Target, a bacterial HigA-family addiction module antidote protein: MLRTKRLPNIHPGEVLREEFMQPLGLSSYRLAKELHVTQPRVNDLVLEKRGVTADMALRLGTYFATGPEFWMNLQQAFELEEAQRAAGTSVSKIRPRDSQKAGQALRPPL

Starting minibinder, 77 residues: SLLAKIFTPENIERVEKAYEEIKSELPPETREKVEKKGSPDVVINMAFVYGLREAKKKGKPTDLLEYVLYALIEILQ

Folding the sequences together gives this model.
């Protein structure tokens, strides 16, 4: 998974569906009522069509007693891996500021 | 849920210590790649998720932390 893609990237919605909802017998409808959000918000997360926002992380973290950081960390890992795959080598072309010789790293004046 | 039961402060601390030990033993080039995968907290959370998934697949929940540590090694290698 780190380098060989032996394991697929894990979407936070998969974790919610398989590790929390299925064991507890929770439908998207019931969970939405417990979280005080709309059913489409939960359903889209469960179907992996939408990521975990900070607001949803707070709600999930409260309801399941994981804390919000559990959900935000899963989302961060998913987003970083997806972005790395999409970017290919283009990000490696960015020169770190400290490796820069004197020159063209300025924002121009208005 | 079973994940919530093993994702405790005590177990997190044990996995954090394992993370630092493994990371400190990696060659510099491998260490750089691992650090690009995310913060220590991100890697540790992933280890718990993958470890739990493997333990469920094997039907052996008695060794959950062992599966978490194995997953951690796989992520870091």
């Amino acid at each position: 998974m780190l380098r060989t893609k032996r394991l697929p990237n894990i979407h936070p919605g998969e974790v919610l569906r398989e590790e929390f909802m299925q064991p507890l017998g929770l439908s998207s409808y019931r969970l939405a009522k417990e979280l005080h959000v709309t059913q489409p918000r939960v359903n889209d997360l469960v179907l992996e069509k939408r990521g975990v926002t900070a607001d949803m992380a707070l709600r999930l973290g409260t309801y399941f007693a994981t804390g919000p950081e559990f959900w935000m960390n899963l989302q961060q890992a998913f987003e970083l891996e997806e972005a790395q795959r999409a970017a290919g080598t283009s990000v490696s072309k960015i020169r770190p500021r400290d490796s820069q010789k004197a020159g063209q790293a300025l924002r121009p004046p208005l | 849920s079973l994940l919530a039961k093993i994702f405790t402060p005590e177990n997190i601390e044990r996995v954090e210590k394992a993370y630092e030990e493994i990371k400190s033993e990696l060659p510099p080039e491998t260490r750089e790649k691992v650090e690009k995968k995310g913060s220590p907290d991100v890697v540790i959370n992933m280890a718990f998720v993958y470890g739990l998934r493997e333990a469920k697949k094997k039907g052996k929940p008695t060794d959950l932390l062992e599966y978490v540590l194995y997953a951690l090694i796989e992520i870091l290698q």

The site combines nonpolar target residues (L7, I10, V15, F20, F70, A77) with acidic E14 and E19 and polar N73. The binder meets it with its N-terminal end and helix 4. All structures and binding effects here are computed and would need testing at the bench. Each round edits the parent, the best binder so far.

## Round 1

In helix 4, binder L52 packs on target E19 and binder K56 forms a salt bridge with it. Binder L76, in helix 5, has no steady contact. Predicted gain, loss or no change from L52F/K56N/L76H?

Result: A loss, with no reliable pose. Neutral asparagine cannot keep the salt bridge, which may contribute.

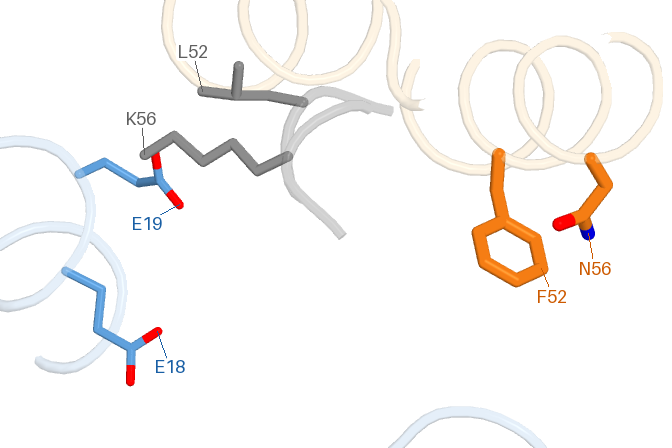
K56N and L52F, laid onto the parent's pose near target E18 and E19, with old side chains gray, new ones orange and target residues blue. Throughout, dashed lines are the polar contacts of just the one model drawn; the text goes by what most predictions agree on, which may be fewer bonds.

## Round 2

Binder T30, in helix 3, makes no lasting target contact. True or false: T30R would boost predicted affinity.

Result: False; it stays about level. The pose is uncertain, so the arginine's contacts cannot be judged.

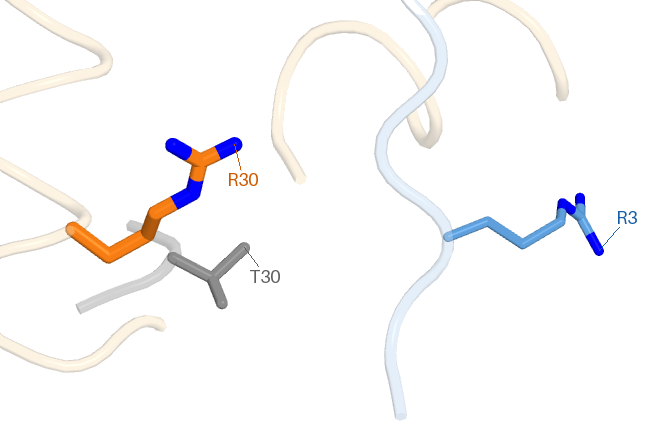
T30R with target R3.

## Round 3

Binder F7, in a loop, rests on target F70. Binder Y50, in helix 4, lies against target L7 and I10 and hydrogen-bonds to the P8 backbone. Binder L76 has no steady partner. Would skipping F7W/Y50W/L76F mean missing a better predicted binder?

Result: No; predicted binding declines, and no dependable pose emerges. The larger rings may fit poorly, and tryptophan lacks Y50's hydroxyl.

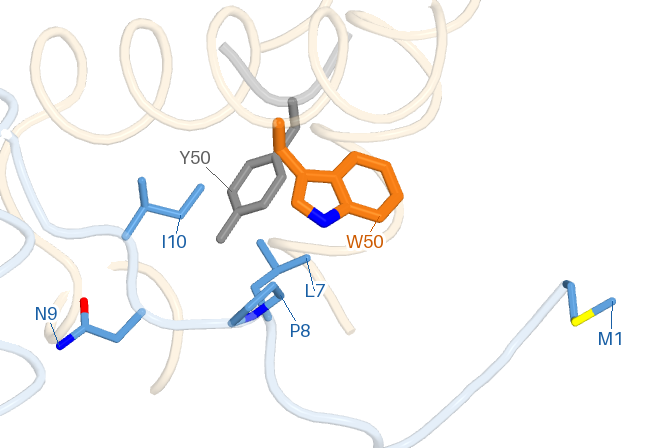
Y50W beside target L7, P8, N9 and I10.

## Round 4

Binder G38 sits in the loop before helix 4, without steady contact. What is the expected affinity change for G38Y?

Result: A decrease. The model cannot place this variant confidently, leaving the cause unclear.

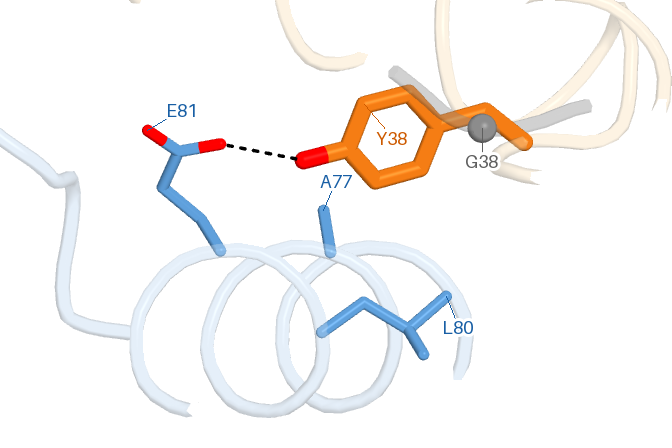
G38Y near target A77, L80 and E81.

## Round 5

Binder G38 has no steady partner, N45 in helix 4 grazes target E69, F70 and N73, and binder L52 leans on target E19. Is G38Y/N45D/L52V predicted to hold on more tightly?

Result: Yes, much more, and it becomes the parent. Binder Y38 packs on target A77 and L80, while binder D45 meets target F70 and hydrogen-bonds to N73. Binder V52 only brushes E19. The pose shifts, bringing binder S1 against target P23 and E19, with a hydrogen bond to the E19 backbone. G38Y alone fared worse, so the gain appears to need one or both companion edits.

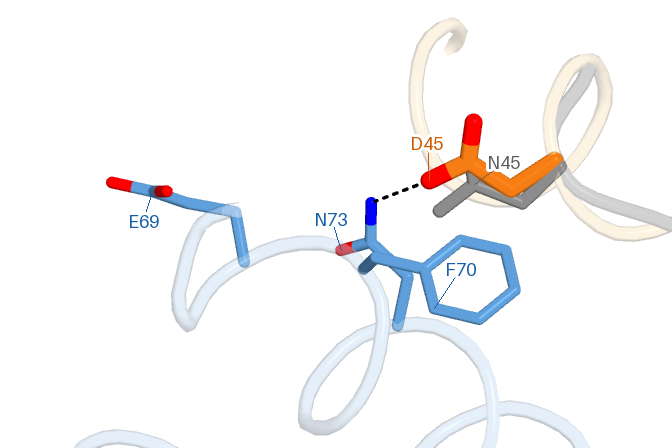
N45D with target E69, F70 and N73.

## Round 6

Binder Y38 covers target A77 and L80, binder V42 in helix 4 touches target N73, and binder G59 is in a loop with no steady contact. Does swapping in Y38L/V42E/G59V change the predicted hold?

Result: Yes, it weakens greatly, with no trustworthy pose. Losing the ring, crowding position 42 with a charge or stiffening a glycine loop could each be responsible.

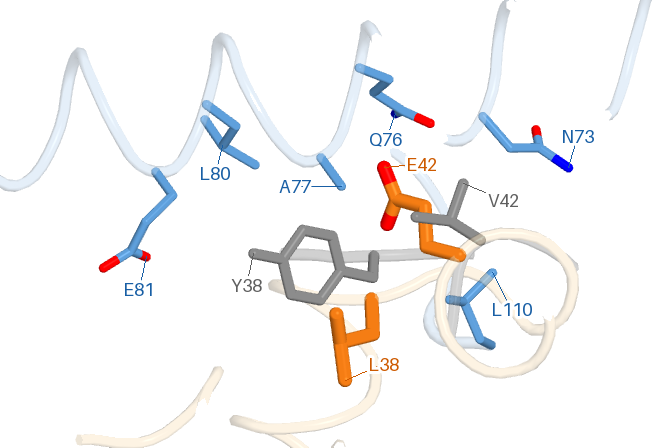
Y38L and V42E, laid onto the parent's pose near target N73, Q76, A77 and L80.

## Round 7

Binder F7 packs against target F70. Predicted gain, loss or no change from F7Y?

Result: A gain, and the edit is kept. Tyrosine preserves the aromatic contact with F70. Its hydroxyl may suit a partly exposed position, but the contacts do not explain the improvement.

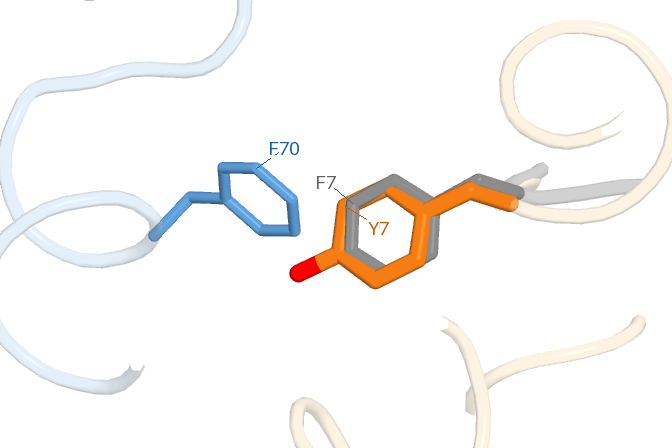
F7Y against target F70.

## Round 8

Binder L3, in helix 1, packs on target E19, F20 and F70, and its backbone hydrogen-bonds to E19. Binder V42 now touches target N73 and A77. True or false: L3M/V42T would raise predicted affinity.

Result: True, and both edits carry forward. Binder M3 keeps the packing, though not the hydrogen bond. Binder T42 hydrogen-bonds to target N73 and Q76, suggesting that a hydroxyl on a valine-sized side chain suits these amides. Elsewhere, binder Y50 regains its bond to the target P8 backbone, and binder Y38 leaves target L80. Neither edit is tested alone.

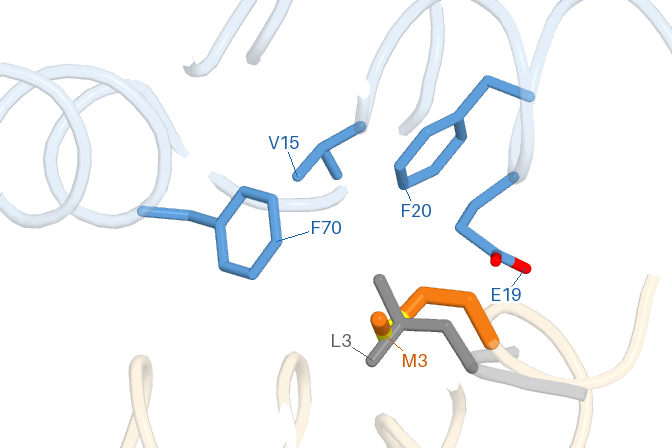
L3M among target V15, E19, F20 and F70.

## Round 9

Binder Y7 contacts target T66 and F70, binder Y50 lies along target L7, P8 and I10, and binder K56 pairs with target E19. Would passing over Y7A/Y50D/K56R cost us a better predicted binder?

Result: No; predicted binding falls sharply and the pose is unresolved. Arginine retains the positive charge, so removing two aromatic rings is the likelier cause.

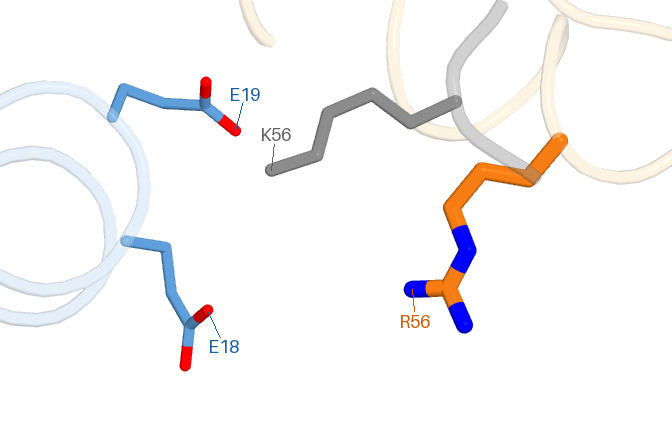
K56R, laid onto the parent's pose near target E18 and E19.

## Round 10

Binder D41, in helix 4, just brushes target N73. What affinity change is expected for D41S?

Result: A decrease. Binder S41 hydrogen-bonds to N73 through both side chain and backbone, and binder Y38 gains contacts with target A77 and L80. However, binder Y50 loses target L7 and P8, including the hydrogen bond. Gains at one end of helix 4 seem to cost more valuable contacts at the other.

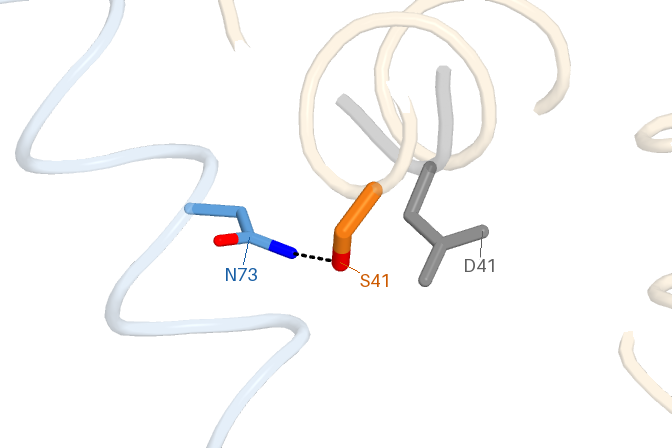
D41S beside target N73.

## Round 11

Binder E32, in helix 3, has no steady contact. Binder Y50 meets target L7, P8 and I10, while binder R53, in helix 4, touches target I10 and forms a salt bridge with E14. Is E32D/Y50L/R53H expected to grip more tightly?

Result: No; the predicted grip loosens greatly, in a different pose. Binder L50 lands on target L74, and binder H53 touches target E18 and hydrogen-bonds to E14 and E19. D32 stays unengaged. Leucine and a mostly neutral histidine probably cannot replace the tyrosine's backbone bond and the salt bridge.

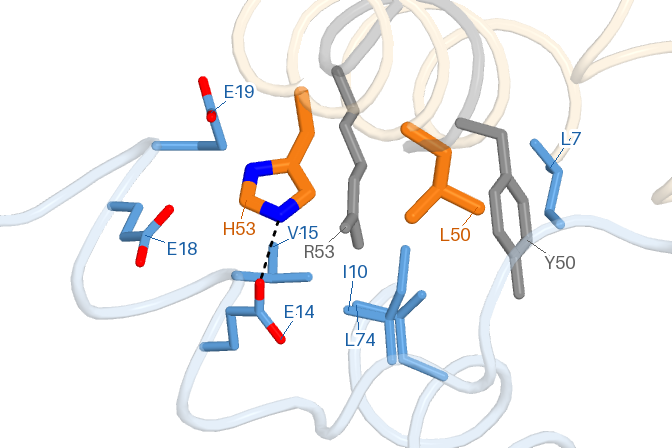
R53H and Y50L with target L7, I10, E14, E19 and L74.

## Round 12

Binder T42 hydrogen-bonds to target N73 and Q76, and binder V52 grazes target E19. Does T42K/V52F alter the modelled hold?

Result: Yes, it drops steeply, with no credible pose. Both replacements are bulkier and may crowd the interface. Like round 6, this hints that position 42 tolerates long, charged side chains poorly.

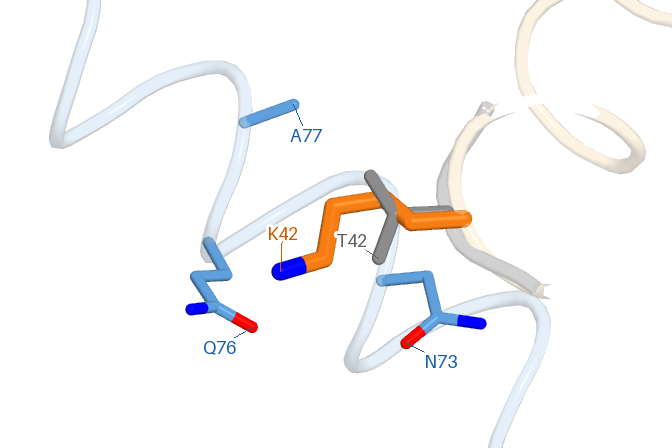
T42K near target N73, Q76 and A77.

## Round 13

Binder V49, in helix 4, nestles among target I10, V15, F70 and L74. Its neighbor Y50 bonds to the target P8 backbone, while binder E32 has no steady partner. Predicted gain, loss or no change from E32Q/V49L/Y50W?

Result: A large loss, and the pose shifts. Binder L49 keeps only V15 and L74. Binder W50 packs on target T4, L7 and I10 without the P8 bond, which binder R53 now makes. Q32 stays unengaged. Binder M3, Y7 and T42 all lose contacts, suggesting that extra central bulk unseats the binder.

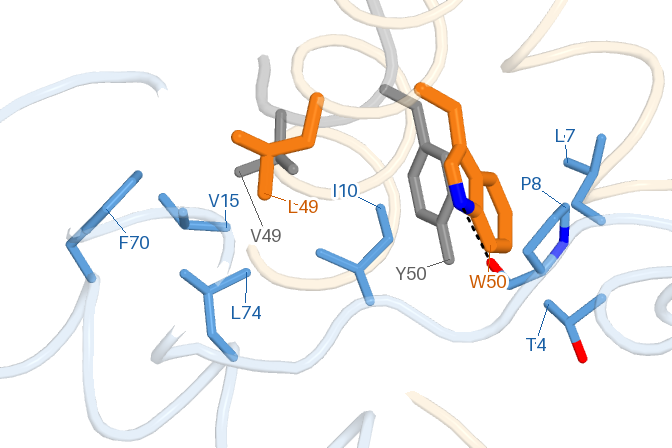
Y50W and V49L among target L7, P8, I10, V15, F70 and L74.

## Round 14

Binder Y38 rests on target A77, binder Y50 on target L7, P8 and I10, and binder E32 has no steady contact. True or false: E32A/Y38N/Y50K would improve predicted affinity.

Result: False; it falls a long way. Binder N38 only skims target Q76 and A77, binder K50 scarcely reaches target L7, and A32 remains unengaged. Binder M3 also loses target E19. Polar replacements probably cover these nonpolar surfaces less well than the rings.

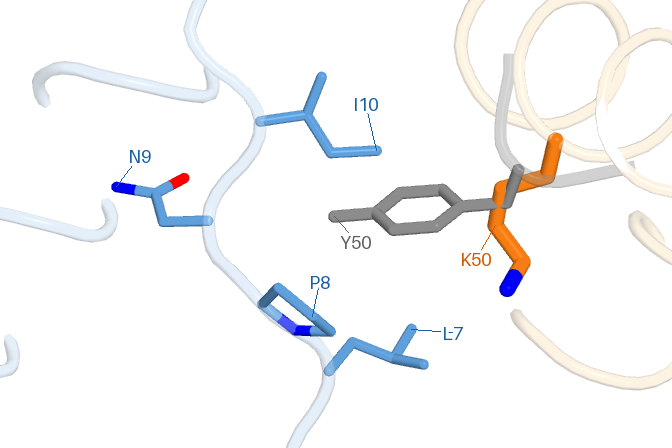
Y50K beside target L7, P8, N9 and I10.

## Round 15

Binder T30 still has no lasting contact in the current parent. Would leaving out T30R mean missing a better predicted binder?

Result: No, predicted binding is about the same, and the parent stays. Arginine finds no steady partner either, consistent with a position outside the interface.

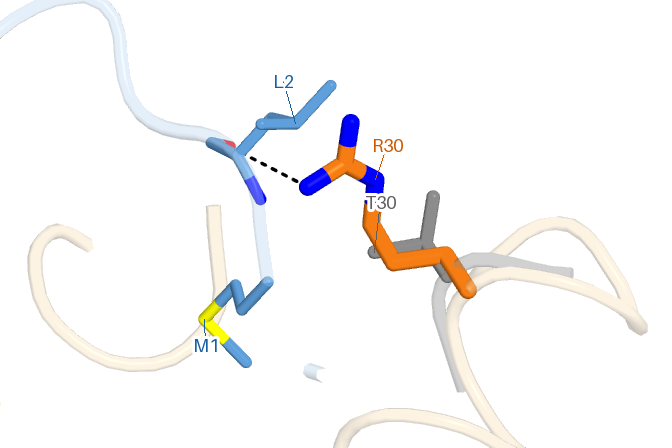
T30R with target M1 and L2.

## Round 16

Binder M3 touches target E19, F20 and F70, binder Y7 meets target T66 and F70, and binder T42 bonds to target N73 and Q76. What is the expected affinity change for M3F/Y7F/T42V?

Result: A decrease. Binder F3 loses E19, F7 loses T66, and V42 touches N73 without either hydrogen bond. Undoing two earlier edits removes both hydroxyls, which plausibly contributes.

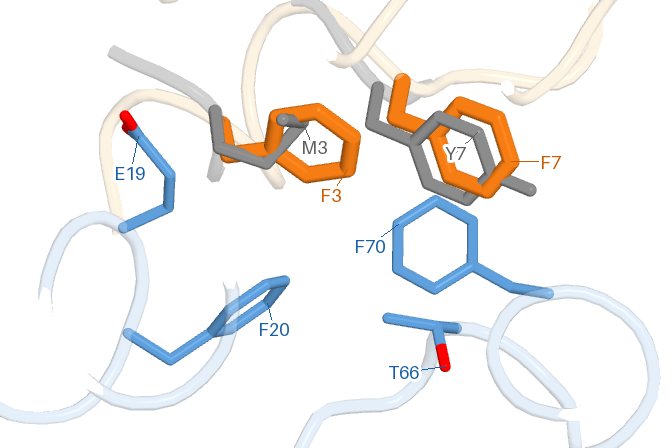
M3F and Y7F with target E19, F20, T66 and F70.

## Round 17

Binder A4, in helix 1, and T30 have no steady contacts. Binder R53 touches target I10 and pairs with E14. Is A4M/T30R/R53K predicted to hold on more tightly?

Result: Yes, and all three edits are kept. Binder M4 reaches target F20 and L24, binder K53 preserves the I10 contact and E14 salt bridge, and R30 remains unengaged. Since T30R alone changes little, the added nonpolar packing is a plausible source, though A4M and R53K are never separated.

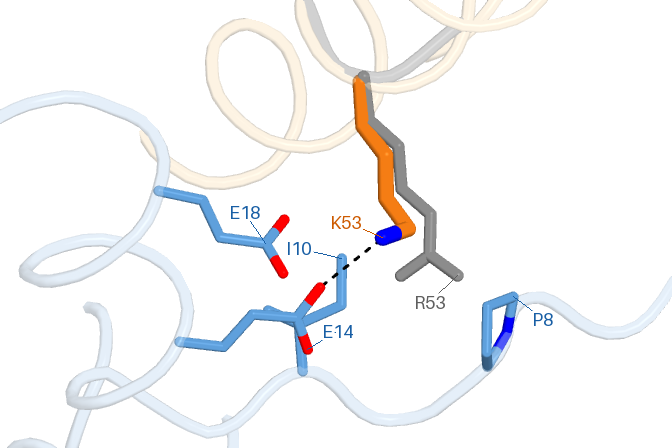
R53K near target P8, I10, E14 and E18.

## What this target wants

The round 17 design is the best overall, with a confidently modelled interface and far better predicted binding than the start.

Final sequence: SLMMKIYTPENIERVEKAYEEIKSELPPERREKVEKKYSPDTVIDMAFVYGVKEAKKKGKPTDLLEYVLYALIEILQ

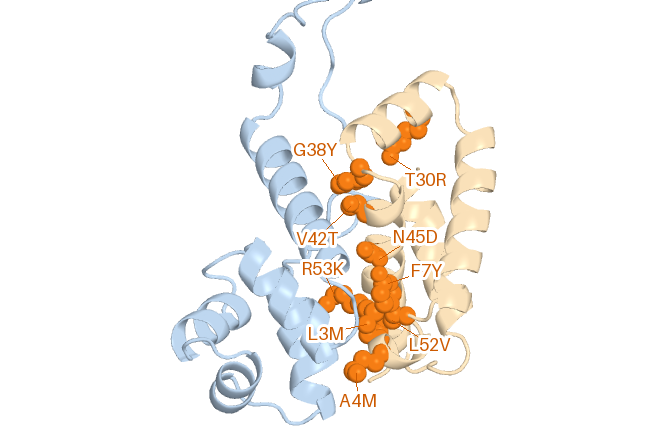
The final complex, with the target pale blue, the binder pale orange and side chains that differ from the start as orange spheres.

The predictions favor a helix 4 with compact V49 in the target's I10/V15/F70/L74 patch and Y50 lying along target L7 to I10, bonded to the P8 backbone. Positive side chains at binder 53 and 56 pair with target E14 and E19. Small polar T42 and D45 suit target N73, with T42 also reaching Q76.

At the binder's N-terminal end, they favor flexible, nonpolar methionines at 3 and 4 against target F20, and tyrosine at 7 against F70. At the opposite edge, binder Y38, helpful only in combination if at all, joins M46 on target A77. Unedited binder K37 pairs with target E81, though its contribution is untested.

The predictions argue against replacing Y50, placing long charged residues at 42, or enlarging 49 or 52, although all that evidence comes from combined edits. They also warn against gaining local hydrogen bonds at the expense of Y50's contacts.